Engineer: The target is a 3-hydroxyacyl-CoA dehydrogenase C-terminal domain-containing protein from Tateyamaria, possibly just one domain of it.

Target: MNAPIAPVQQLFWRACETMLMDHTNPWELDEALVAWGYGLGPCEAQDLVGLDVIMRNWCGDQPSPILARMVAEGRLGKKVSWGFYRYPGGGGTVIDPLIEDLILEEAWFAKRPRVPLEGAALVTRLHELVADDLRSEQQAAVALLHFPVGRWPDAL

Starting 63-residue minibinder: MSKITKKQRRLLKIGLKIAENDLKELKEYLENEAKDDPEEREVTEFFIKQTKNHIIKPEKALF

The two are predicted to dock like this:
């Protein structure tokens, strides 16, 4: 049994998968978004929810290669002390370099050229991916709540 | 700093109604299903906090 998950959450999870495949690693992505104003970075948030829960609720036509491999390897998140990060003693995040190897290998298998992005460019790109995936005014309305007023992305 | 546009105000009104309903459902889930399961409680409380922040942010930013 699991918490009700808002449909807009799927947009951010799909965008996060693409960001990792194409542009960055979990800790740089999380740092950039928290610096921009998010309460928790997207990879740490997924570890809290649980990668198995996210996979079970995945709405895309294709499974995420990163998510699928994390689940297959037992990287289920904070509840098992490792996911995108490690959680020794149930405490705060510790960087796990092996996740970056997993991500790079999956990008290589998918034949995706990687274009590194840093800092504010990560935020801009993630918001573009979310905006490109919007299909209704209701989705746009809920996505808008993720931005502080005065920092709303041009795409919305 | 900028005043919100008419489009943004309309979207915000719609989004707040959706968020208020989501919050109600999450609180019911917490009380009825999750509160005695530590794993589910932590995840549900995270979503409740996230949803409350969505509702509060526009008011704080409009000062």
């Amino acid at each position: 049994m699991n918490a009700p998950i808002a449909p807009v959450q799927q947009l951010f999870w799909r965008a996060c998968e693409t960001m990792l495949m194409d542009h960055t690693n979990p800790w740089e992505l999380d740092e950039a978004l928290v610096a921009w104003g998010y309460g928790l970075g997207p990879c740490e948030a997924q570890d809290l929810v649980g990668l198995d829960v996210i996979m079970r609720n995945w709405c895309g036509d294709q499974p995420s290669p990163i998510l699928a491999r994390m689940v297959a390897e037992g990287r289920l998140g904070k509840k098992v002390s490792w996911g995108f990060y490690r959680y020794p003693g149930g405490g705060g995040t510790v960087i796990d370099p092996l996740i970056e190897d997993l991500i790079l290998e999956e990008a290589w298998f998918a034949k995706r050229p990687r274009v590194p992005l840093e800092g504010a460019a990560l935020v801009t790109r993630l918001h573009e991916l979310v905006a490109d995936d919007l299909r209704s005014e209701q989705q746009a309305a809920v996505a808008l709540l993720h931005f502080p007023v005065g920092r709303w992305p041009d795409a919305l | 700093m900028s005043k919100i546009t008419k489009k943004q105000r309309r979207l915000l009104k719609i989004g707040l109604k959706i968020a208020e309903n989501d919050l109600k459902e999450l609180k019911e889930y917490l009380e009825n299903e999750a509160k005695d399961d530590p794993e589910e409680r932590e995840v549900t409380e995270f979503f409740i906090k996230q949803t409350k922040n969505h509702i509060i942010k526009p008011e704080k930013a409009l000062f």

Where is the site?

Analyst: It spans the target's N-terminus, the helix carrying Leu48 and Val49, and the stretch from Glu137 to Trp152. Every structure and outcome here is a computed view of the interface, with no laboratory measurement behind it.

Engineer: Would you expect the binder changes Lys3Asn, Ala19His and His54Met to destabilise the complex?

Analyst: Yes, it is likely destabilised. His54 originally rests against the target's Leu145 and His146, Ala19 grazes Leu145, and Lys3 has no steady partner. The variant cannot be placed reliably, and no single change can be blamed.

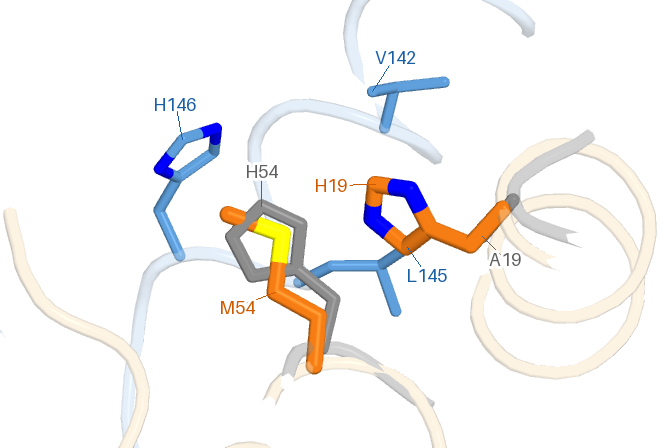
His54Met and Ala19His overlaid on the earlier pose near Val142, Leu145 and His146, with old side chains gray, new ones orange and target residues blue. The close-ups each come from a single predicted structure, whose polar contacts are dashed; the discussion ignores those that don't recur across predictions.

Engineer: Do Phe47Gln, His54Leu and Pro58Val make a stronger or weaker binder than the working design?

Analyst: Weaker, by prediction, with an uncertain pose. Phe47 covers the target's Ala3 and Val49, which glutamine may suit poorly, but the other changes could also contribute.

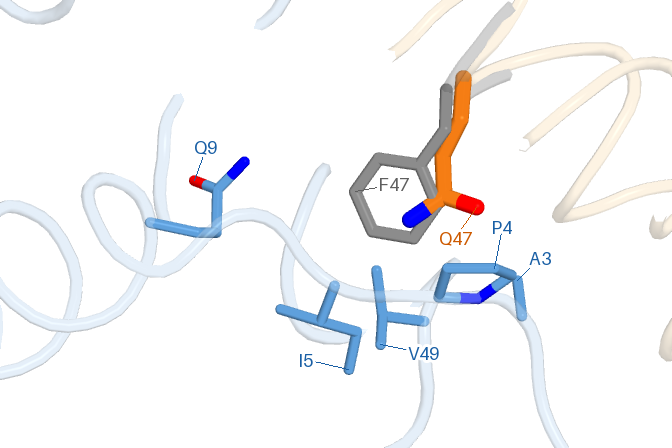
Phe47Gln overlaid on the earlier pose near target Ala3 and Val49.

Engineer: Is Pro58Glu alone expected to increase affinity?

Analyst: No, a decrease is expected. This loop proline only brushes the target's Val149, and glutamate yields no dependable pose. Proline's rigidity may help shape the loop.

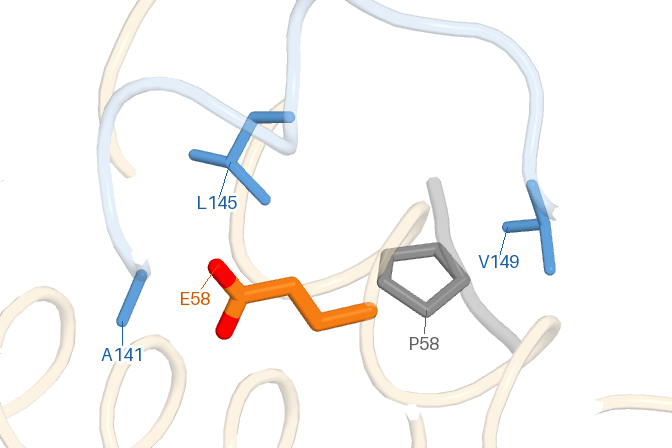
Pro58Glu near target Ala141, Leu145 and Val149.

Engineer: Would Gly15Val, His54Arg and Lys57Met destabilise the complex?

Analyst: Likely so. All three original residues lie by the target's Leu145, with Gly15 also skimming Ala141 and Val142. Extra bulk might crowd that helix, though the new contacts are unresolved.

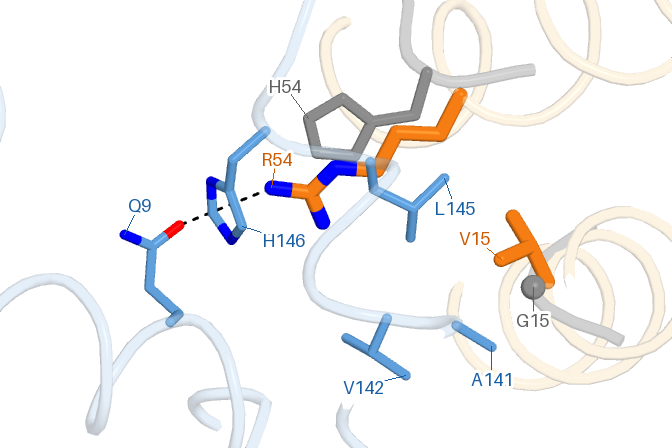
His54Arg and Gly15Val near target Ala141, Val142, Leu145 and His146.

Engineer: Is Phe46Asn stronger or weaker?

Analyst: Predicted weaker. Phe46, on the binder's second helix, lies against the target's Leu40, Ala45 and Leu48. Short, polar asparagine probably covers this greasy patch poorly, and no clear pose emerges.

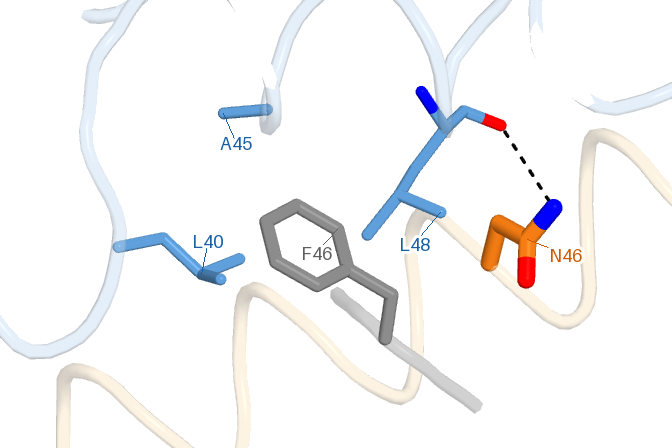
Phe46Asn near target Leu40, Ala45 and Leu48.

Engineer: Should Phe47Asn increase affinity?

Analyst: No, a decrease is expected, and the placement becomes uncertain. Here position 47 is isolated, suggesting that the target's Ala3 and Val49 want a large hydrophobic partner.

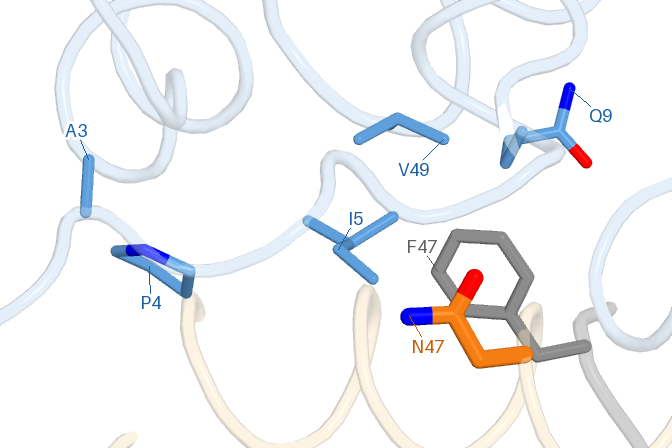
Phe47Asn near target Ala3, Ile5 and Val49.

Engineer: Would Phe46Met destabilise the complex?

Analyst: No, stability likely stays about the same. Methionine keeps the target's Leu48 but loses Leu40 and Ala45, while the binder's Pro58 gains Leu145. A flexible hydrophobe seems adequate. The starting sequence remains the working design.

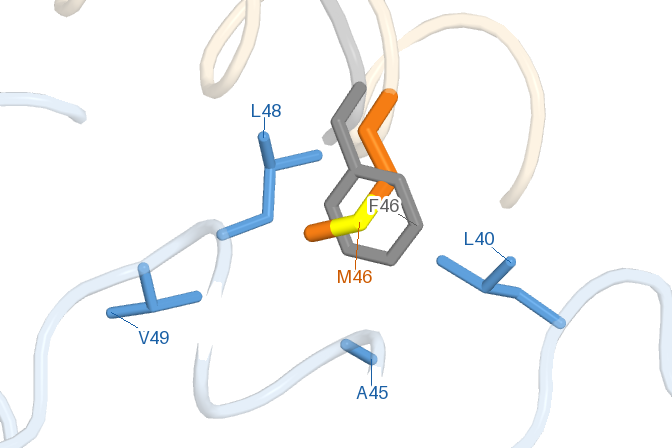
Phe46Met near target Leu40, Ala45 and Leu48.

Engineer: Stronger or weaker with Gln8Phe, Glu25Tyr and Tyr29Gln?

Analyst: Weaker in the prediction. Gln8 meets the target's Trp152, Glu25 grazes Pro4, and Tyr29 lies along Met1 to Pro4, hydrogen-bonding to the backbone. Losing that ring may matter, but the variant has no trustworthy pose to check.

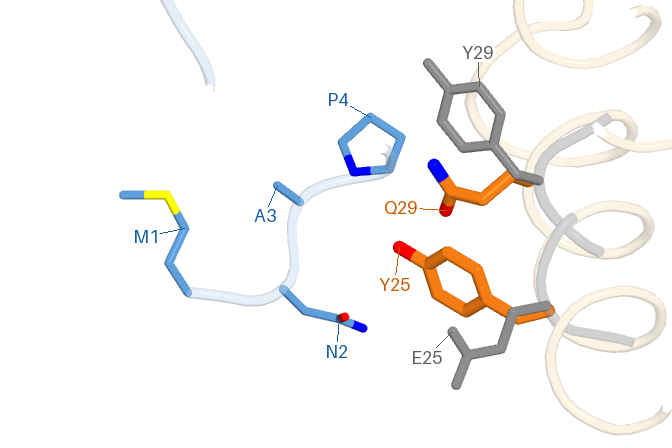
Tyr29Gln and Glu25Tyr near target Met1 to Pro4.

Engineer: Are Thr44Ser, Phe46Trp and Gln50Ser expected to raise affinity?

Analyst: No, it is expected to fall, leaving the pose in doubt. Thr44 hardly reaches the target's Ala3. Serine may be too short for Gln50's hydrogen bond to the target's Gln9, or tryptophan too bulky beside Leu48.

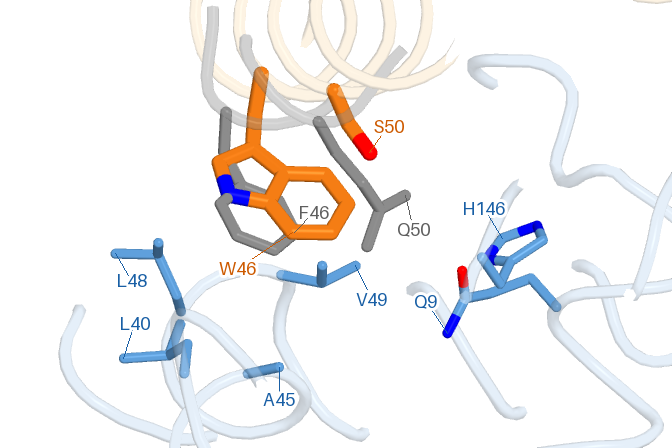
Phe46Trp and Gln50Ser near target Gln9, Leu40 and Leu48.

Engineer: Would Asp22Arg, Glu39Asp and His54Met destabilise the complex?

Analyst: No, it is likely stabilised, and this becomes the working design. Asp22 only skims the target's Ala6, whereas the longer arginine leans on it and hydrogen-bonds to Pro4's backbone. Asp39 gives up the salt bridge to Lys79, and Met54 keeps Leu145 and His146. Arginine's reach is a plausible cause, but is not isolated. His54Met also appears in the unfavorable first step, so its own contribution is unclear.

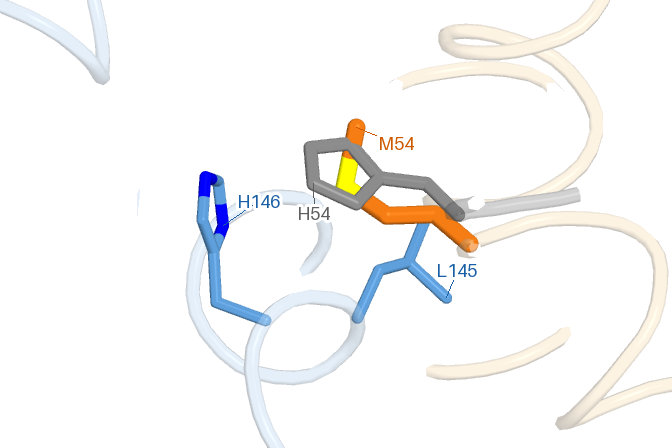
His54Met near target Leu145 and His146.

Engineer: Do Leu11Pro, Glu40Asn and Phe47Asp give a stronger or weaker binder?

Analyst: Far weaker, as modelled, with no reliable placement. Proline could disrupt the first helix where Leu11 meets the target's Glu137 and Ala141. Glu40's hydrogen bonds to Asn2 and Ala3 are at risk, and Asp47 would put charge against Ile5 and Val49.

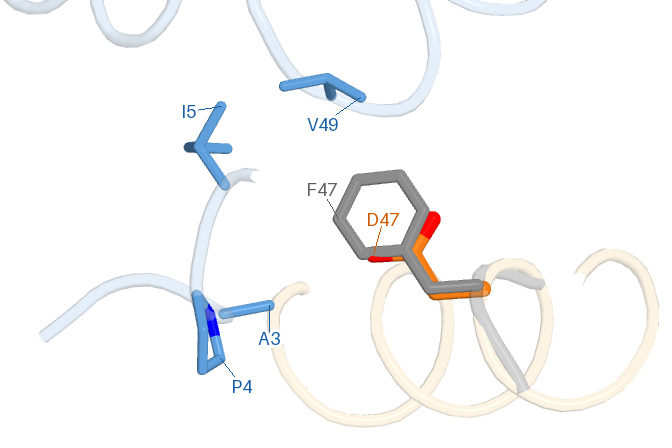
Phe47Asp overlaid on the earlier pose near target Ala3, Ile5 and Val49.

Engineer: Should Glu25Asp, Phe46Met and Phe47Tyr increase affinity?

Analyst: No, little change is expected, so they are not kept. Asp25 lets go of the target's Pro4, while Met46 retains Leu40, Ala45 and Leu48. Tyr47 holds Ala3 and Val49 and trades Ile5 for Gln9, suggesting either aromatic ring can serve.

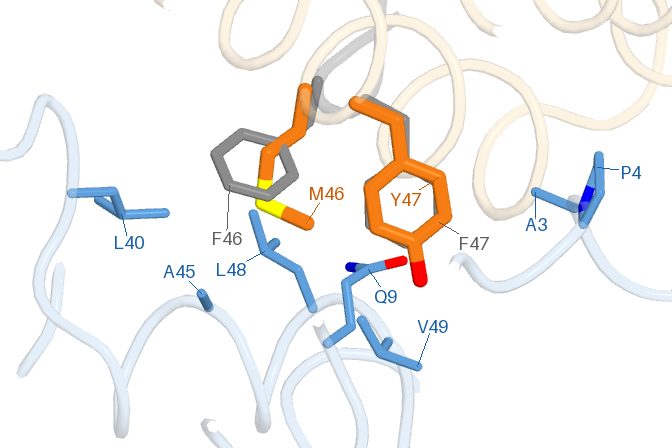
Phe47Tyr and Phe46Met near target Ala3, Gln9, Leu48 and Val49.

Engineer: Would Leu26Phe, Glu40Asn and Met54Ile destabilise the complex?

Analyst: Likely yes, and the pose is unsettled. Leu26 grazes the target's Pro4, Glu40 bonds to Asn2 and Ala3, and Met54 meets Leu145 and His146. Both Glu40Asn variants fare worse, but each carries other changes.

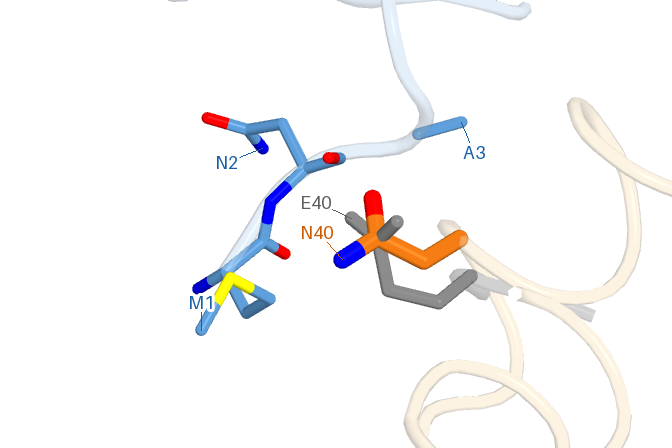
Glu40Asn overlaid on the earlier pose near target Met1, Asn2 and Ala3.

Engineer: Is Val43Ala stronger or weaker?

Analyst: Predicted far stronger, making it the new working design. Valine sits against the target's Leu48 and Val49, while alanine meets Val53 instead. The smaller side chain probably lets the second helix settle differently. The binder's Gln8 gains Leu144, and Asp39 regains Lys79, though it nears the like-charged Asp52. Tyr29's hydrogen bonds to the target's N-terminus disappear, so they seem dispensable in this pose.

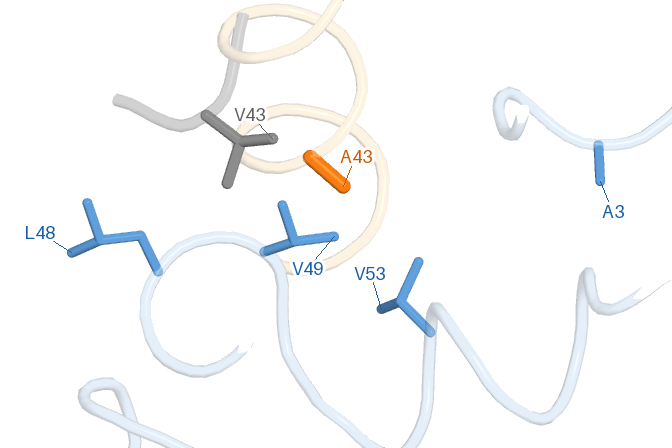
Val43Ala near target Leu48, Val49 and Val53.

Engineer: Are Ala19His, Glu20Gln and Ala61Ile expected to increase affinity?

Analyst: No, a large decrease is expected. His19 gains packing on the target's Val142 and Leu145, and position 20 still has no steady partner. Ala61, in the binder's tail, nestles against Tyr38 and Phe147 and forms backbone hydrogen bonds with Gly37 and Gly39. Isoleucine exchanges all that for Val149.

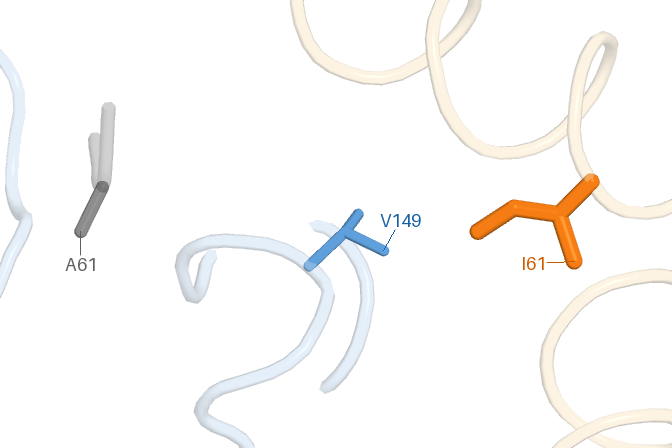
Ala61Ile near target Val149, with the old binder overlaid on the new pose.

Engineer: Would Ala61Ile alone destabilise the complex?

Analyst: Likely yes, though less severely. Isoleucine again moves to the target's Val149, while the binder's Pro58 loses Phe147 and Leu62 loses its backbone pairing with His146. The branched side chain probably cannot fit where alanine does, displacing the tail.

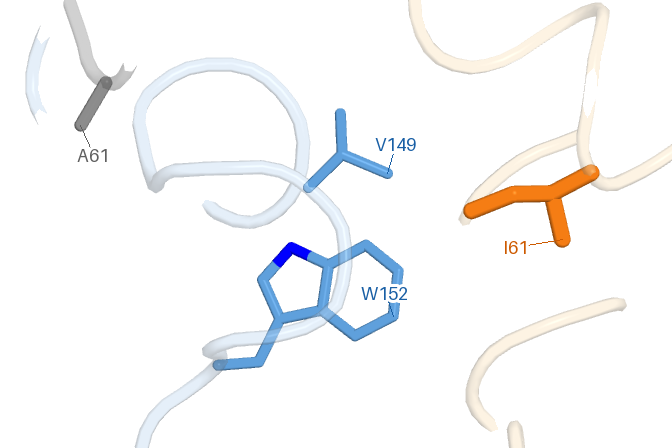
Ala61Ile near target Val149 and Trp152, with the old binder overlaid on the new pose.

Engineer: Stronger or weaker with Lys17Glu, Ala19His and Pro58Ala?

Analyst: Predicted far weaker. Position 17 makes no steady contact either way. His19 again presses on the target's Val142 and Leu145, position 58 shifts from Phe147 to Leu145, and the binder's Gln8 and Leu11 lose Leu144. Histidine may act as a wedge, or the tail may need proline; the changes cannot be separated.

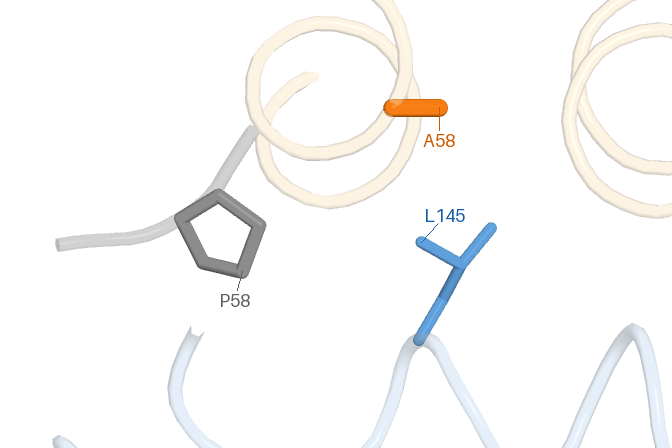
Pro58Ala near target Leu145, with the old binder overlaid on the new pose.

Engineer: Which design comes out best overall?

Analyst: The one carrying Asp22Arg, Glu39Asp, Val43Ala and His54Met. It is predicted to be far better than the start, with a confidently modelled interface.

Final sequence: MSKITKKQRRLLKIGLKIAENRLKELKEYLENEAKDDPDEREATEFFIKQTKNMIIKPEKALF

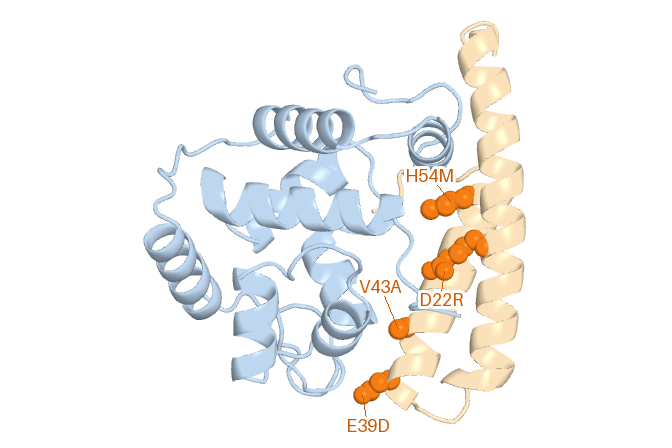
The final complex, with the target pale blue, the binder pale orange and side chains differing from the start as orange spheres.

Engineer: What does this target want from a binder?

Analyst: The predictions favor a small alanine at binder position 43, facing the target's Val53, followed by large hydrophobes: phenylalanine or methionine at 46 against Leu48, and an aromatic ring at 47 over Val49. Those alternatives are seen only before Val43Ala.

In the tail, they favor Pro58 and a small Ala61, which appear to allow backbone pairing with the target's Gly37, Gly39 and His146. The binder's Phe63 then sits among Phe12, Trp13, Leu33 and Tyr38, though no step tests it. With less isolated evidence, they support Leu11 against the target's Ala141 and Leu144, Arg22 reaching Pro4, Gln50 bonding to Gln9, and Met54 on Leu145 and His146.

They disfavor asparagine at 46 or 47, glutamate at 58 and added bulk at 61. Histidine at 19 is suspect too, since every variant containing it fares worse, even when it adds contacts.